Side-chain edits in a nanobody designed against a VRR-NUC domain-containing protein

The starting design was a nanobody (VHH) modelled with all three CDR loops against the N-terminal end of its target, a VRR-NUC domain-containing protein. All structures and binding changes described here were computed, not measured.

Target sequence: MREKVVEQKLVSEVKKRGGICPKWVSPSFGGVPDRLVFLPKGKFGMVEVKAPGGKPRLLQVTRHKMFDGLGFKVHVLDSIEKIGEVLDAIETT

Starting design: QVQLVESGGGLVQVGGSLRLSCVVSGSVSKIILMGWYRQAPGKRREMVADIDFDDDTEYAGSVKGRFTISRDNAKKTSYLQMNNVKPEDTGVYYCRLISEYDYWGQGTQVTVSS

The predicted pose of the binder on its target:
């Protein structure tokens, strides 16, 4: 299963929950998460999408730590089965 | 209600060909992925081939060059063309559809005989 399939399923599940899931492209700040997740009632999370068994690259891990230090959670998602728990975690913030 | 209906399974001789079909009945929204999986006795269900919304495909290494997945969006159908079949291809073949939900067919038996 390719990364883009996991990503499109994420977009679908966010839409079902009444949210929006835009792709994040940052030309000058590399290693940012693939997707931003906005859910009702001001809930926000960032998602790094990987193919099954994939891991973040070193720069991405560095960026995830930078965001975490500011209080923003980056979720790593590598399967469609984990989407529910990621979105549940975002909703409980 | 959404159902996946597999057809085309049966007995085939080593080196022969078989074509499996999977028809989606009912209404689905965006089709993200259609795929074929198989399970031999005593083994885990494994991916055989899939095709996504961009028509990009993926194949298991054991079937690459012998099997071809395709789809017909108008008929909401996926096809698995199985050429040059081997005894190792014996098993139950399941259709998968990823849309707003993850759907599976009931399976169709493929038996490769010498």
């Amino acid at each position: 299963m390719r990364e883009k399939v996991v990503e499109q399923k994420l977009v679908s599940e966010v839409k079902k929950r009444g949210g929006i899931c835009p792709k994040w492209v940052s030309p000058s700040f590399g290693g940012v998460p693939d997707r931003l997740v906005f859910l009702p009632k001001g809930k926000f999370g960032m998602v790094e999408v990987k193919a099954p068994g994939g891991k973040p690259r070193l720069l991405q891990v560095t960026r995830h730590k930078m965001f975490d230090g500011l209080g923003f959670k980056v979720h790593v998602l590598d399967s469609i089965e984990k989407i529910g728990e990621v979105l549940d975690a975002i909703e409980t913030t | 209600q959404v159902q996946l209906v597999e057809s085309g399974g049966g007995l085939v001789q080593v080196g022969g060909s078989l074509r499996l079909s999977c028809v989606v009945s009912g209404s689905v929204s965006k089709i993200i992925l259609m795929g074929w999986y198989r399970q031999a006795p005593g083994k885990r269900r494994e991916m055989v081939a899939d095709i996504d919304f961009d028509d990009d495909t993926e194949y298991a290494g054991s079937v690459k060059g012998r099997f071809t997945i395709s789809r017909d969006n108008a008929k909401k159908t996926s096809y698995l063309q199985m050429n040059n079949v081997k005894p190792e291809d014996t098993g139950v073949y399941y259709c998968r559809l990823i849309s707003e939900y993850d759907y599976w067919g009931q399976g169709t038996q493929v038996t490769v005989s010498s």

Residues are numbered sequentially along each chain, not by an antibody scheme. The binder's acidic CDR2 surrounded the basic tip of the target: Asp50, Asp52 and Glu58 formed salt bridges with target Arg2, and Asp52, Asp54 and Asp56 with target Lys4. Binder Ile32, Leu33 and Phe53 lay along the target helix bearing Lys4, Val5, Gln8 and Lys9, and binder Lys30 hydrogen-bonded to Gln8. In CDR3, Arg96 paired with target Glu81, Ile98 rested against target Lys9 and Ile80, and Ser99 and Glu100 made backbone hydrogen bonds to Lys9.

1. Asp52Glu+Ser99Asp was predicted to be very harmful relative to the starting design. The variant could not be placed reliably on the target. Binder Asp52 had bridged target Arg2 and Lys4, and glutamate keeps that charge but holds it one methylene farther out. The spacing may have been unsuitable, although the new acid at position 99 could also have been responsible.

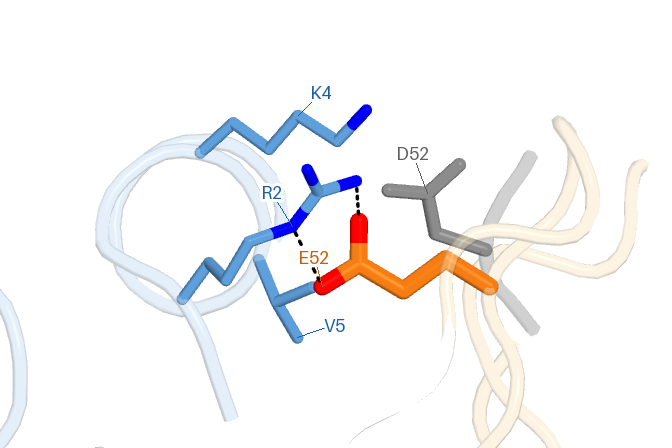
Asp52Glu is shown with the old side chain in gray, the new one in orange and target Arg2, Lys4 and Val5 in blue. Each close-up shows one of several predicted models, with close polar atoms joined by dashes; the discussion ignores those that don't recur across predictions.

2. The calculation strongly disfavored Asp52Ser+Phe53Leu and gave no dependable binding mode. Serine removed the charge that had paired with target Arg2 and Lys4, while leucine removed the ring that had covered target Lys4 and Gln8. Either loss could have loosened CDR2.

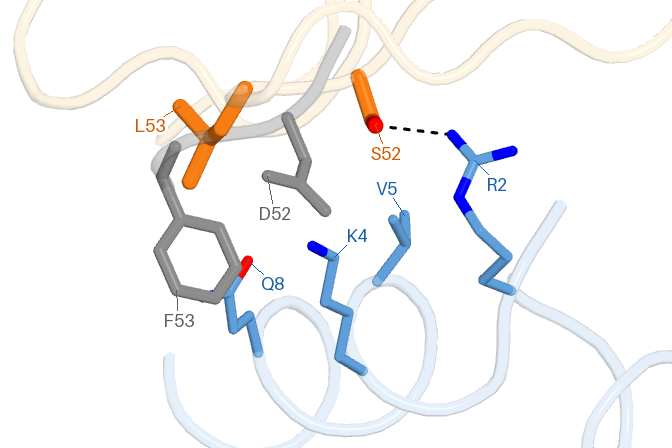
Asp52Ser+Phe53Leu is shown with target Arg2, Lys4, Val5 and Gln8.

3. Leu33Phe+Phe53Leu+Asp56Met was predicted to be severely damaging, and the starting design remained the current lead. No convincing complex emerged. Methionine could not reproduce the salt bridge from binder Asp56 to target Lys4, and a ring at position 33 may have crowded target Val5, but neither effect was separable from the loss of binder Phe53.

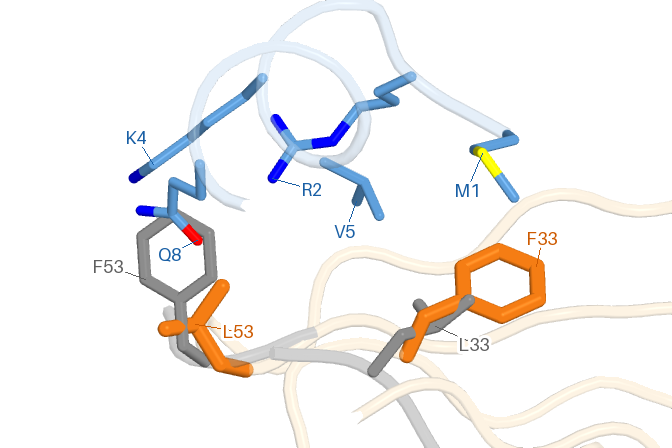
Leu33Phe+Phe53Leu appears beside target Met1, Arg2, Lys4, Val5 and Gln8.

4. Ile32Phe+Ser99Gly was predicted to be helpful and became the current lead. In CDR1, Ile32 had touched target Val5, Gln8 and Lys9; the phenyl ring reached farther along the helix, covering Gln8, Lys9 and Ser12. Binder Gly99 kept the backbone hydrogen bond to Lys9, which needs no side chain. Binder Leu33 and Asp50 gained contacts with target Met1, and binder Asp56 settled against target Arg2, although binder Lys30 lost its bond to Gln8. A closer overall fit was a plausible explanation, with neither edit isolated as its source.

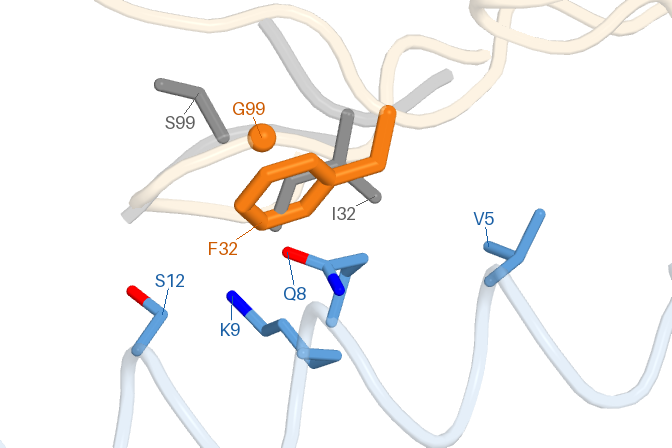
Ile32Phe+Ser99Gly is shown with target Val5, Gln8, Lys9 and Ser12.

5. Glu58Thr+Gly99Ala was disfavored by the calculation. Binder Glu58 had bonded to the backbone of target Met1 and paired with target Arg2, whereas the short, neutral threonine hardly reached either. Binder Asp50 and Asp52 also lost their salt bridges to Arg2, despite new CDR2 packing against target Val5. Because binder Ala99 kept its backbone bond, the disrupted charge network seemed the likelier cause.

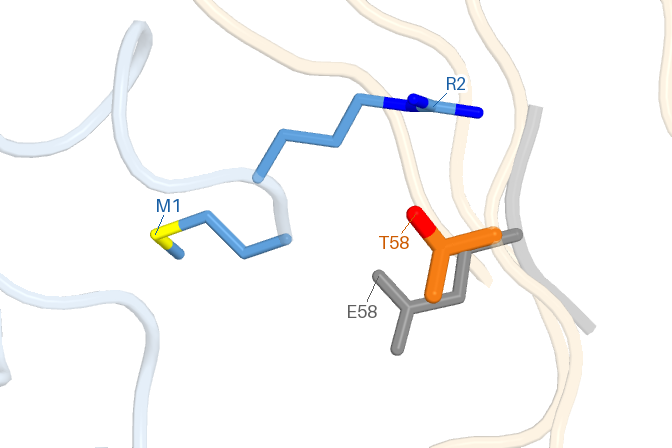
Glu58Thr appears beside target Met1 and Arg2.

6. Ser29Gly+Lys30Arg+Tyr101Asp was predicted to be advantageous, and all three edits were carried into the current lead. In CDR3, Tyr101 had leaned against target Lys16; aspartate instead formed a salt bridge with it, while binder Glu100 lost its packing there. Binder position 29 made no lasting contact before or after, and binder Arg30 only grazed target Gln8. The new charge pair was therefore the most evident explanation, although it was not tested alone.

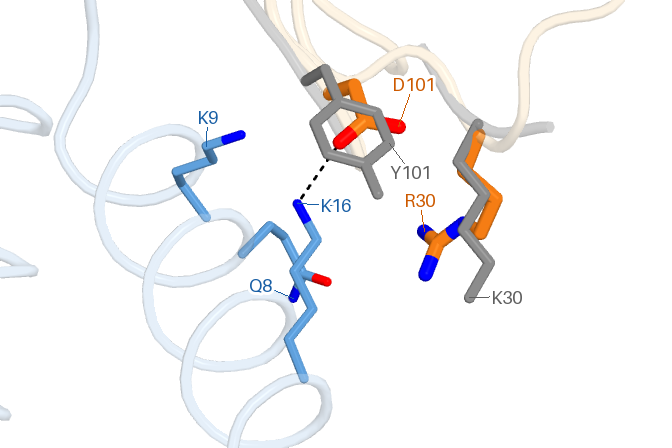
Lys30Arg+Tyr101Asp is shown with target Gln8, Lys9 and Lys16.

7. Phe32Trp+Asp50Glu+Glu100Phe was predicted to be highly damaging. The nanobody moved to another surface, where its Trp32 lay against target Lys65 and Met66, its Glu50 brushed target Leu58 and Leu59, and its Phe100 had no consistent partner. These positions had previously engaged the target from Met1 to Lys16. All three side chains grew, so the original site may not have accommodated them together.

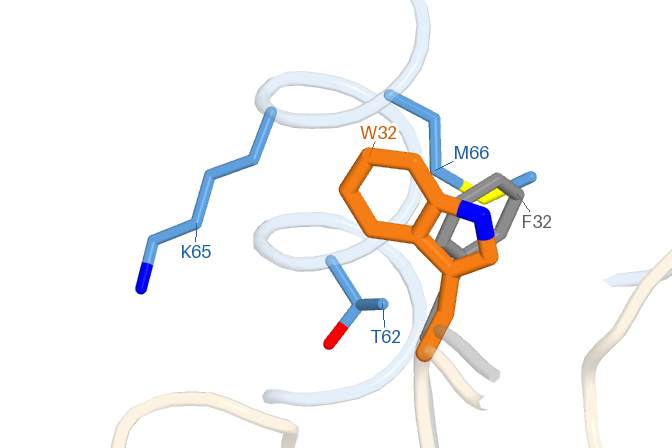
Phe32Trp is shown with target Thr62, Lys65 and Met66, the two binders superimposed.

8. The calculation disfavored Phe53Tyr+Asp56Glu+Arg96Phe. Binder Tyr53 preserved the packing against target Lys4 and Gln8, and binder Glu56 kept the aspartate's contacts while adding a salt bridge to target Arg2. Phenylalanine at position 96, however, gave up the salt bridge to target Glu81 and found no replacement, and binder Ile98 left target Met1. These CDR3 losses probably outweighed any gain in CDR2.

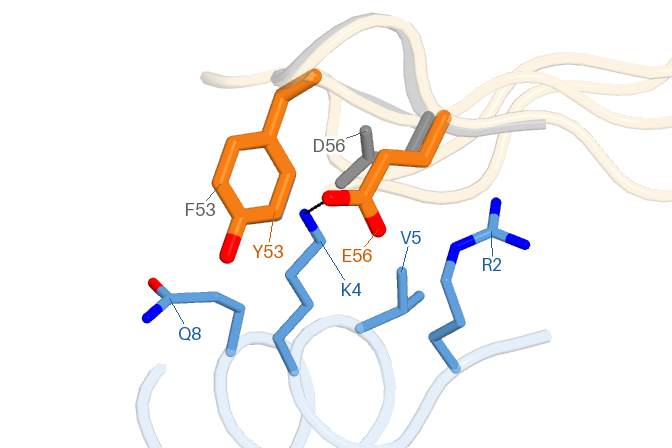
Phe53Tyr+Asp56Glu appears beside target Arg2, Lys4, Val5 and Gln8.

9. Phe32Leu+Asp56Glu was predicted to be very harmful. Leucine retained target Gln8 and Lys9 but fell short of Ser12. Binder Glu56 gained a salt bridge to target Arg2, yet lost its backbone bond to that residue, and binder Asp52 no longer paired with it. Binder Asp102 also traded a salt bridge with target Lys9 for a position near the like-charged target Glu81. Two modest substitutions thus appeared to disturb much of the interface.

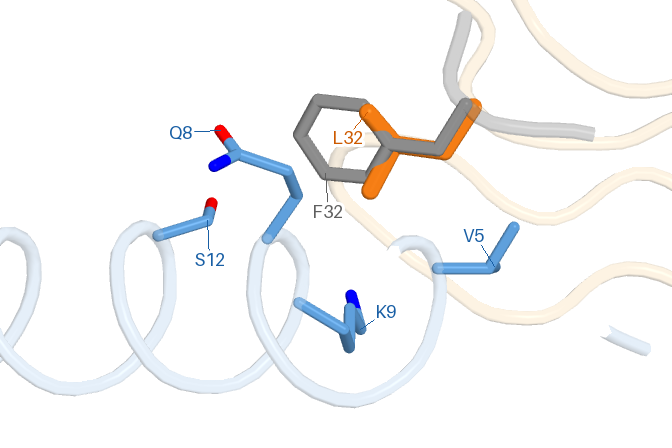
Phe32Leu is shown with target Val5, Gln8, Lys9 and Ser12.

10. For Asp56His+Glu100Thr, the predicted effect was harmful. Binder Thr100 maintained the backbone hydrogen bonds to target Lys9 and Lys16. Binder His56 still touched and hydrogen-bonded to target Arg2, but the salt bridge to target Lys4 disappeared, as did the contact of binder Ile98 with target Met1. The missing negative charge in CDR2 was a reasonable suspect.

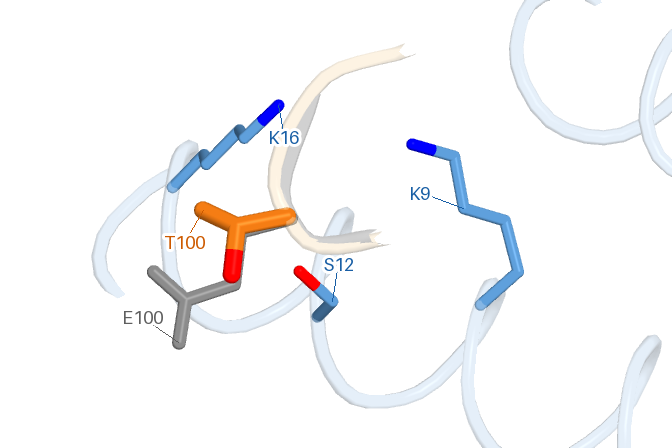
Glu100Thr appears beside target Lys9, Ser12 and Lys16.

11. Phe32Ile+Asp101Tyr, which restored two starting residues, was predicted to be damaging. Position 32 shifted from target Ser12 back to Val5, and position 101 exchanged its salt bridge with target Lys16 for packing. Binder Asp50, Asp54 and Asp56 also lost contacts, which gains at binder Arg30 and Glu100 apparently did not offset. The result supported Phe32 and Asp101 as a pair, without separating their contributions.

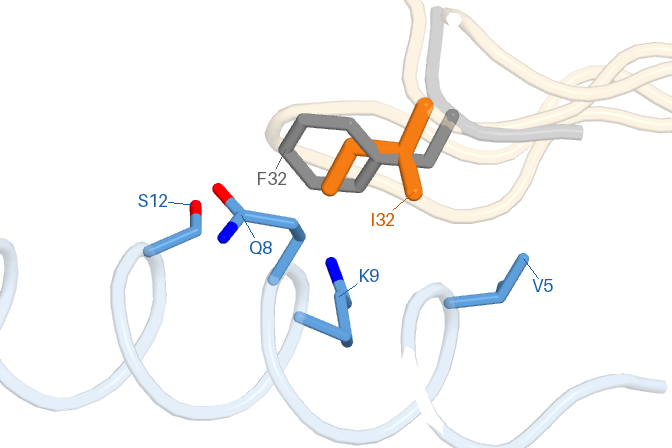
Phe32Ile is shown with target Val5, Gln8, Lys9 and Ser12.

12. Phe32Tyr+Asp101Asn was disfavored relative to the current lead. Tyrosine covered target Gln8, Lys9 and Ser12 as phenylalanine had, while asparagine reduced the salt bridge with target Lys16 to a hydrogen bond. Since asparagine is close to aspartate in shape, this suggested that the charge mattered, although a cost from the tyrosine hydroxyl could not be excluded.

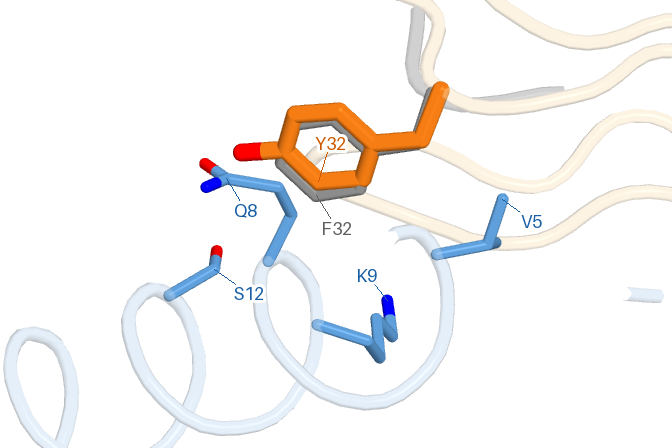
Phe32Tyr appears beside target Val5, Gln8, Lys9 and Ser12.

13. Asp50Tyr+Ile98Thr was predicted to be severely harmful and left the binder's placement uncertain. Binder Asp50 had held target Arg2 and the backbone of Met1, while binder Ile98 had nestled against target Met1 and Ile80. A bulky neutral ring in the acidic cluster and a smaller polar residue on the hydrophobic patch were both plausible causes.

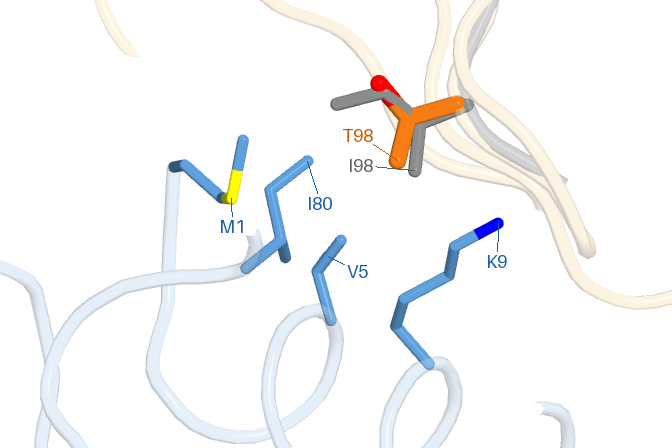
Ile98Thr is shown with target Met1, Val5, Lys9 and Ile80, the two binders superimposed.

14. The calculation heavily disfavored Phe32Arg+Asp52Ser+Gly99Asp. With no trustworthy complex, only the former contacts offered clues. Arginine brought positive charge to a position facing target Lys9, serine removed the acid shared by target Arg2 and Lys4, and aspartate added bulk where the CDR3 backbone had approached Lys9.

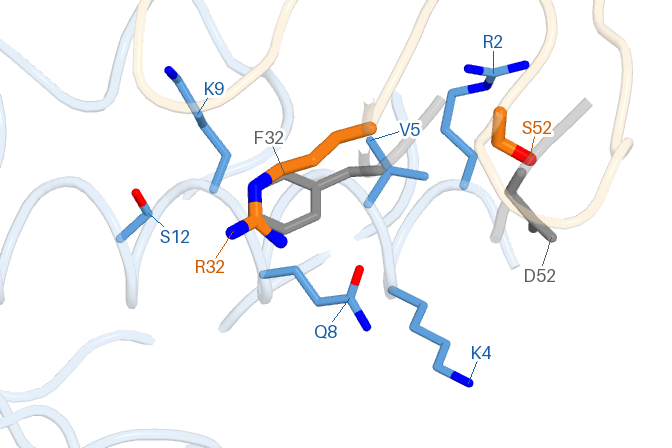
Phe32Arg+Asp52Ser appears beside target Arg2, Lys4, Gln8, Lys9 and Ser12.

15. Asp52Thr+Asp54Tyr+Asp56Ser was predicted to be highly damaging, and no well-defined binding mode was found. The edits neutralized every binder acid that had paired with target Lys4. Hydroxyl groups can accept hydrogen bonds from lysine, but they were presumably poor substitutes for carboxylates here.

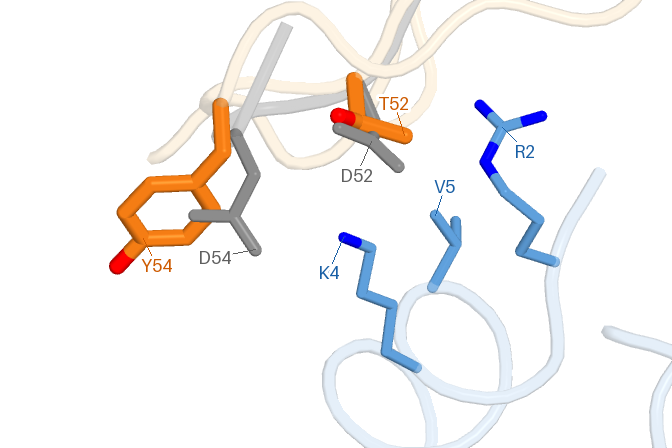
Asp52Thr+Asp54Tyr is shown with target Arg2, Lys4 and Val5, the two binders superimposed.

16. Phe32Leu+Phe53Ile+Glu100Ser was strongly disfavored by the calculation. Binder Ser100 kept its backbone bonds, but binder Leu32 missed target Ser12, and binder Ile53 lost the packing against target Lys4 and Gln8. Nearby, the salt bridge from binder Asp52 and the backbone bond from binder Asp56 to target Arg2 both vanished. The two rings may have helped position the acidic loop as well as covering the helix.

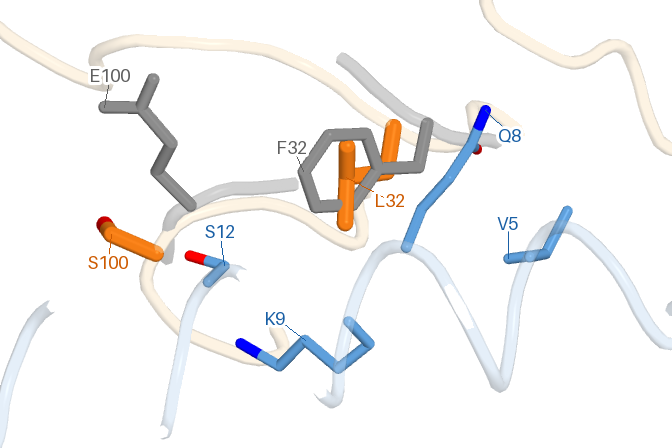
Phe32Leu+Glu100Ser appears beside target Val5, Gln8, Lys9 and Ser12.

The best design overall was that of trial 6, carrying Ser29Gly+Lys30Arg+Ile32Phe+Ser99Gly+Tyr101Asp. The calculation favored it over the starting design by a large margin, with moderate confidence in the modelled interface.

Final design: QVQLVESGGGLVQVGGSLRLSCVVSGSVGRIFLMGWYRQAPGKRREMVADIDFDDDTEYAGSVKGRFTISRDNAKKTSYLQMNNVKPEDTGVYYCRLIGEDDYWGQGTQVTVSS

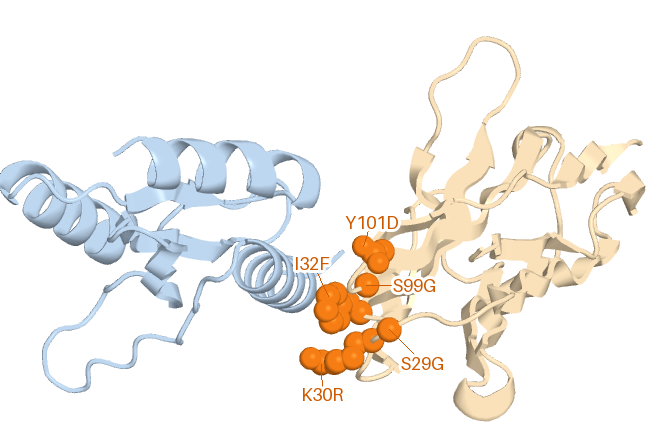
The final complex is shown with the target in pale blue, the binder in pale orange and side chains that differ from the start as orange spheres.

Because no edit was tested alone, preferences at single positions remained inferences. The predictions favored a binder that met this basic helix with acids at both ends of the site and aromatic rings between them. Binder Asp50, Asp52, Asp54, Asp56 and Glu58 enclosed target Arg2 and Lys4, while binder Asp101 and Asp102 paired with target Lys16 and Lys9, respectively. Binder Phe32 and Phe53 covered the helix, and binder Leu33 and Ile98 supplied aliphatic packing for the patch formed by target Met1, Val5 and Ile80. Target Glu81 was matched by the positive charge of binder Arg96. Binder positions 99 and 100 bonded through the backbone, with glycine and glutamate retained there.

The predictions argued against neutralizing the CDR2 acids or Asp101, removing Arg96, or replacing either phenylalanine with a smaller aliphatic residue. Every variant that altered binder Asp52 lacked a reliable placement, and every variant that lengthened a CDR2 aspartate to glutamate was disfavored, suggesting that this target called for the appropriate reach as well as the appropriate charge.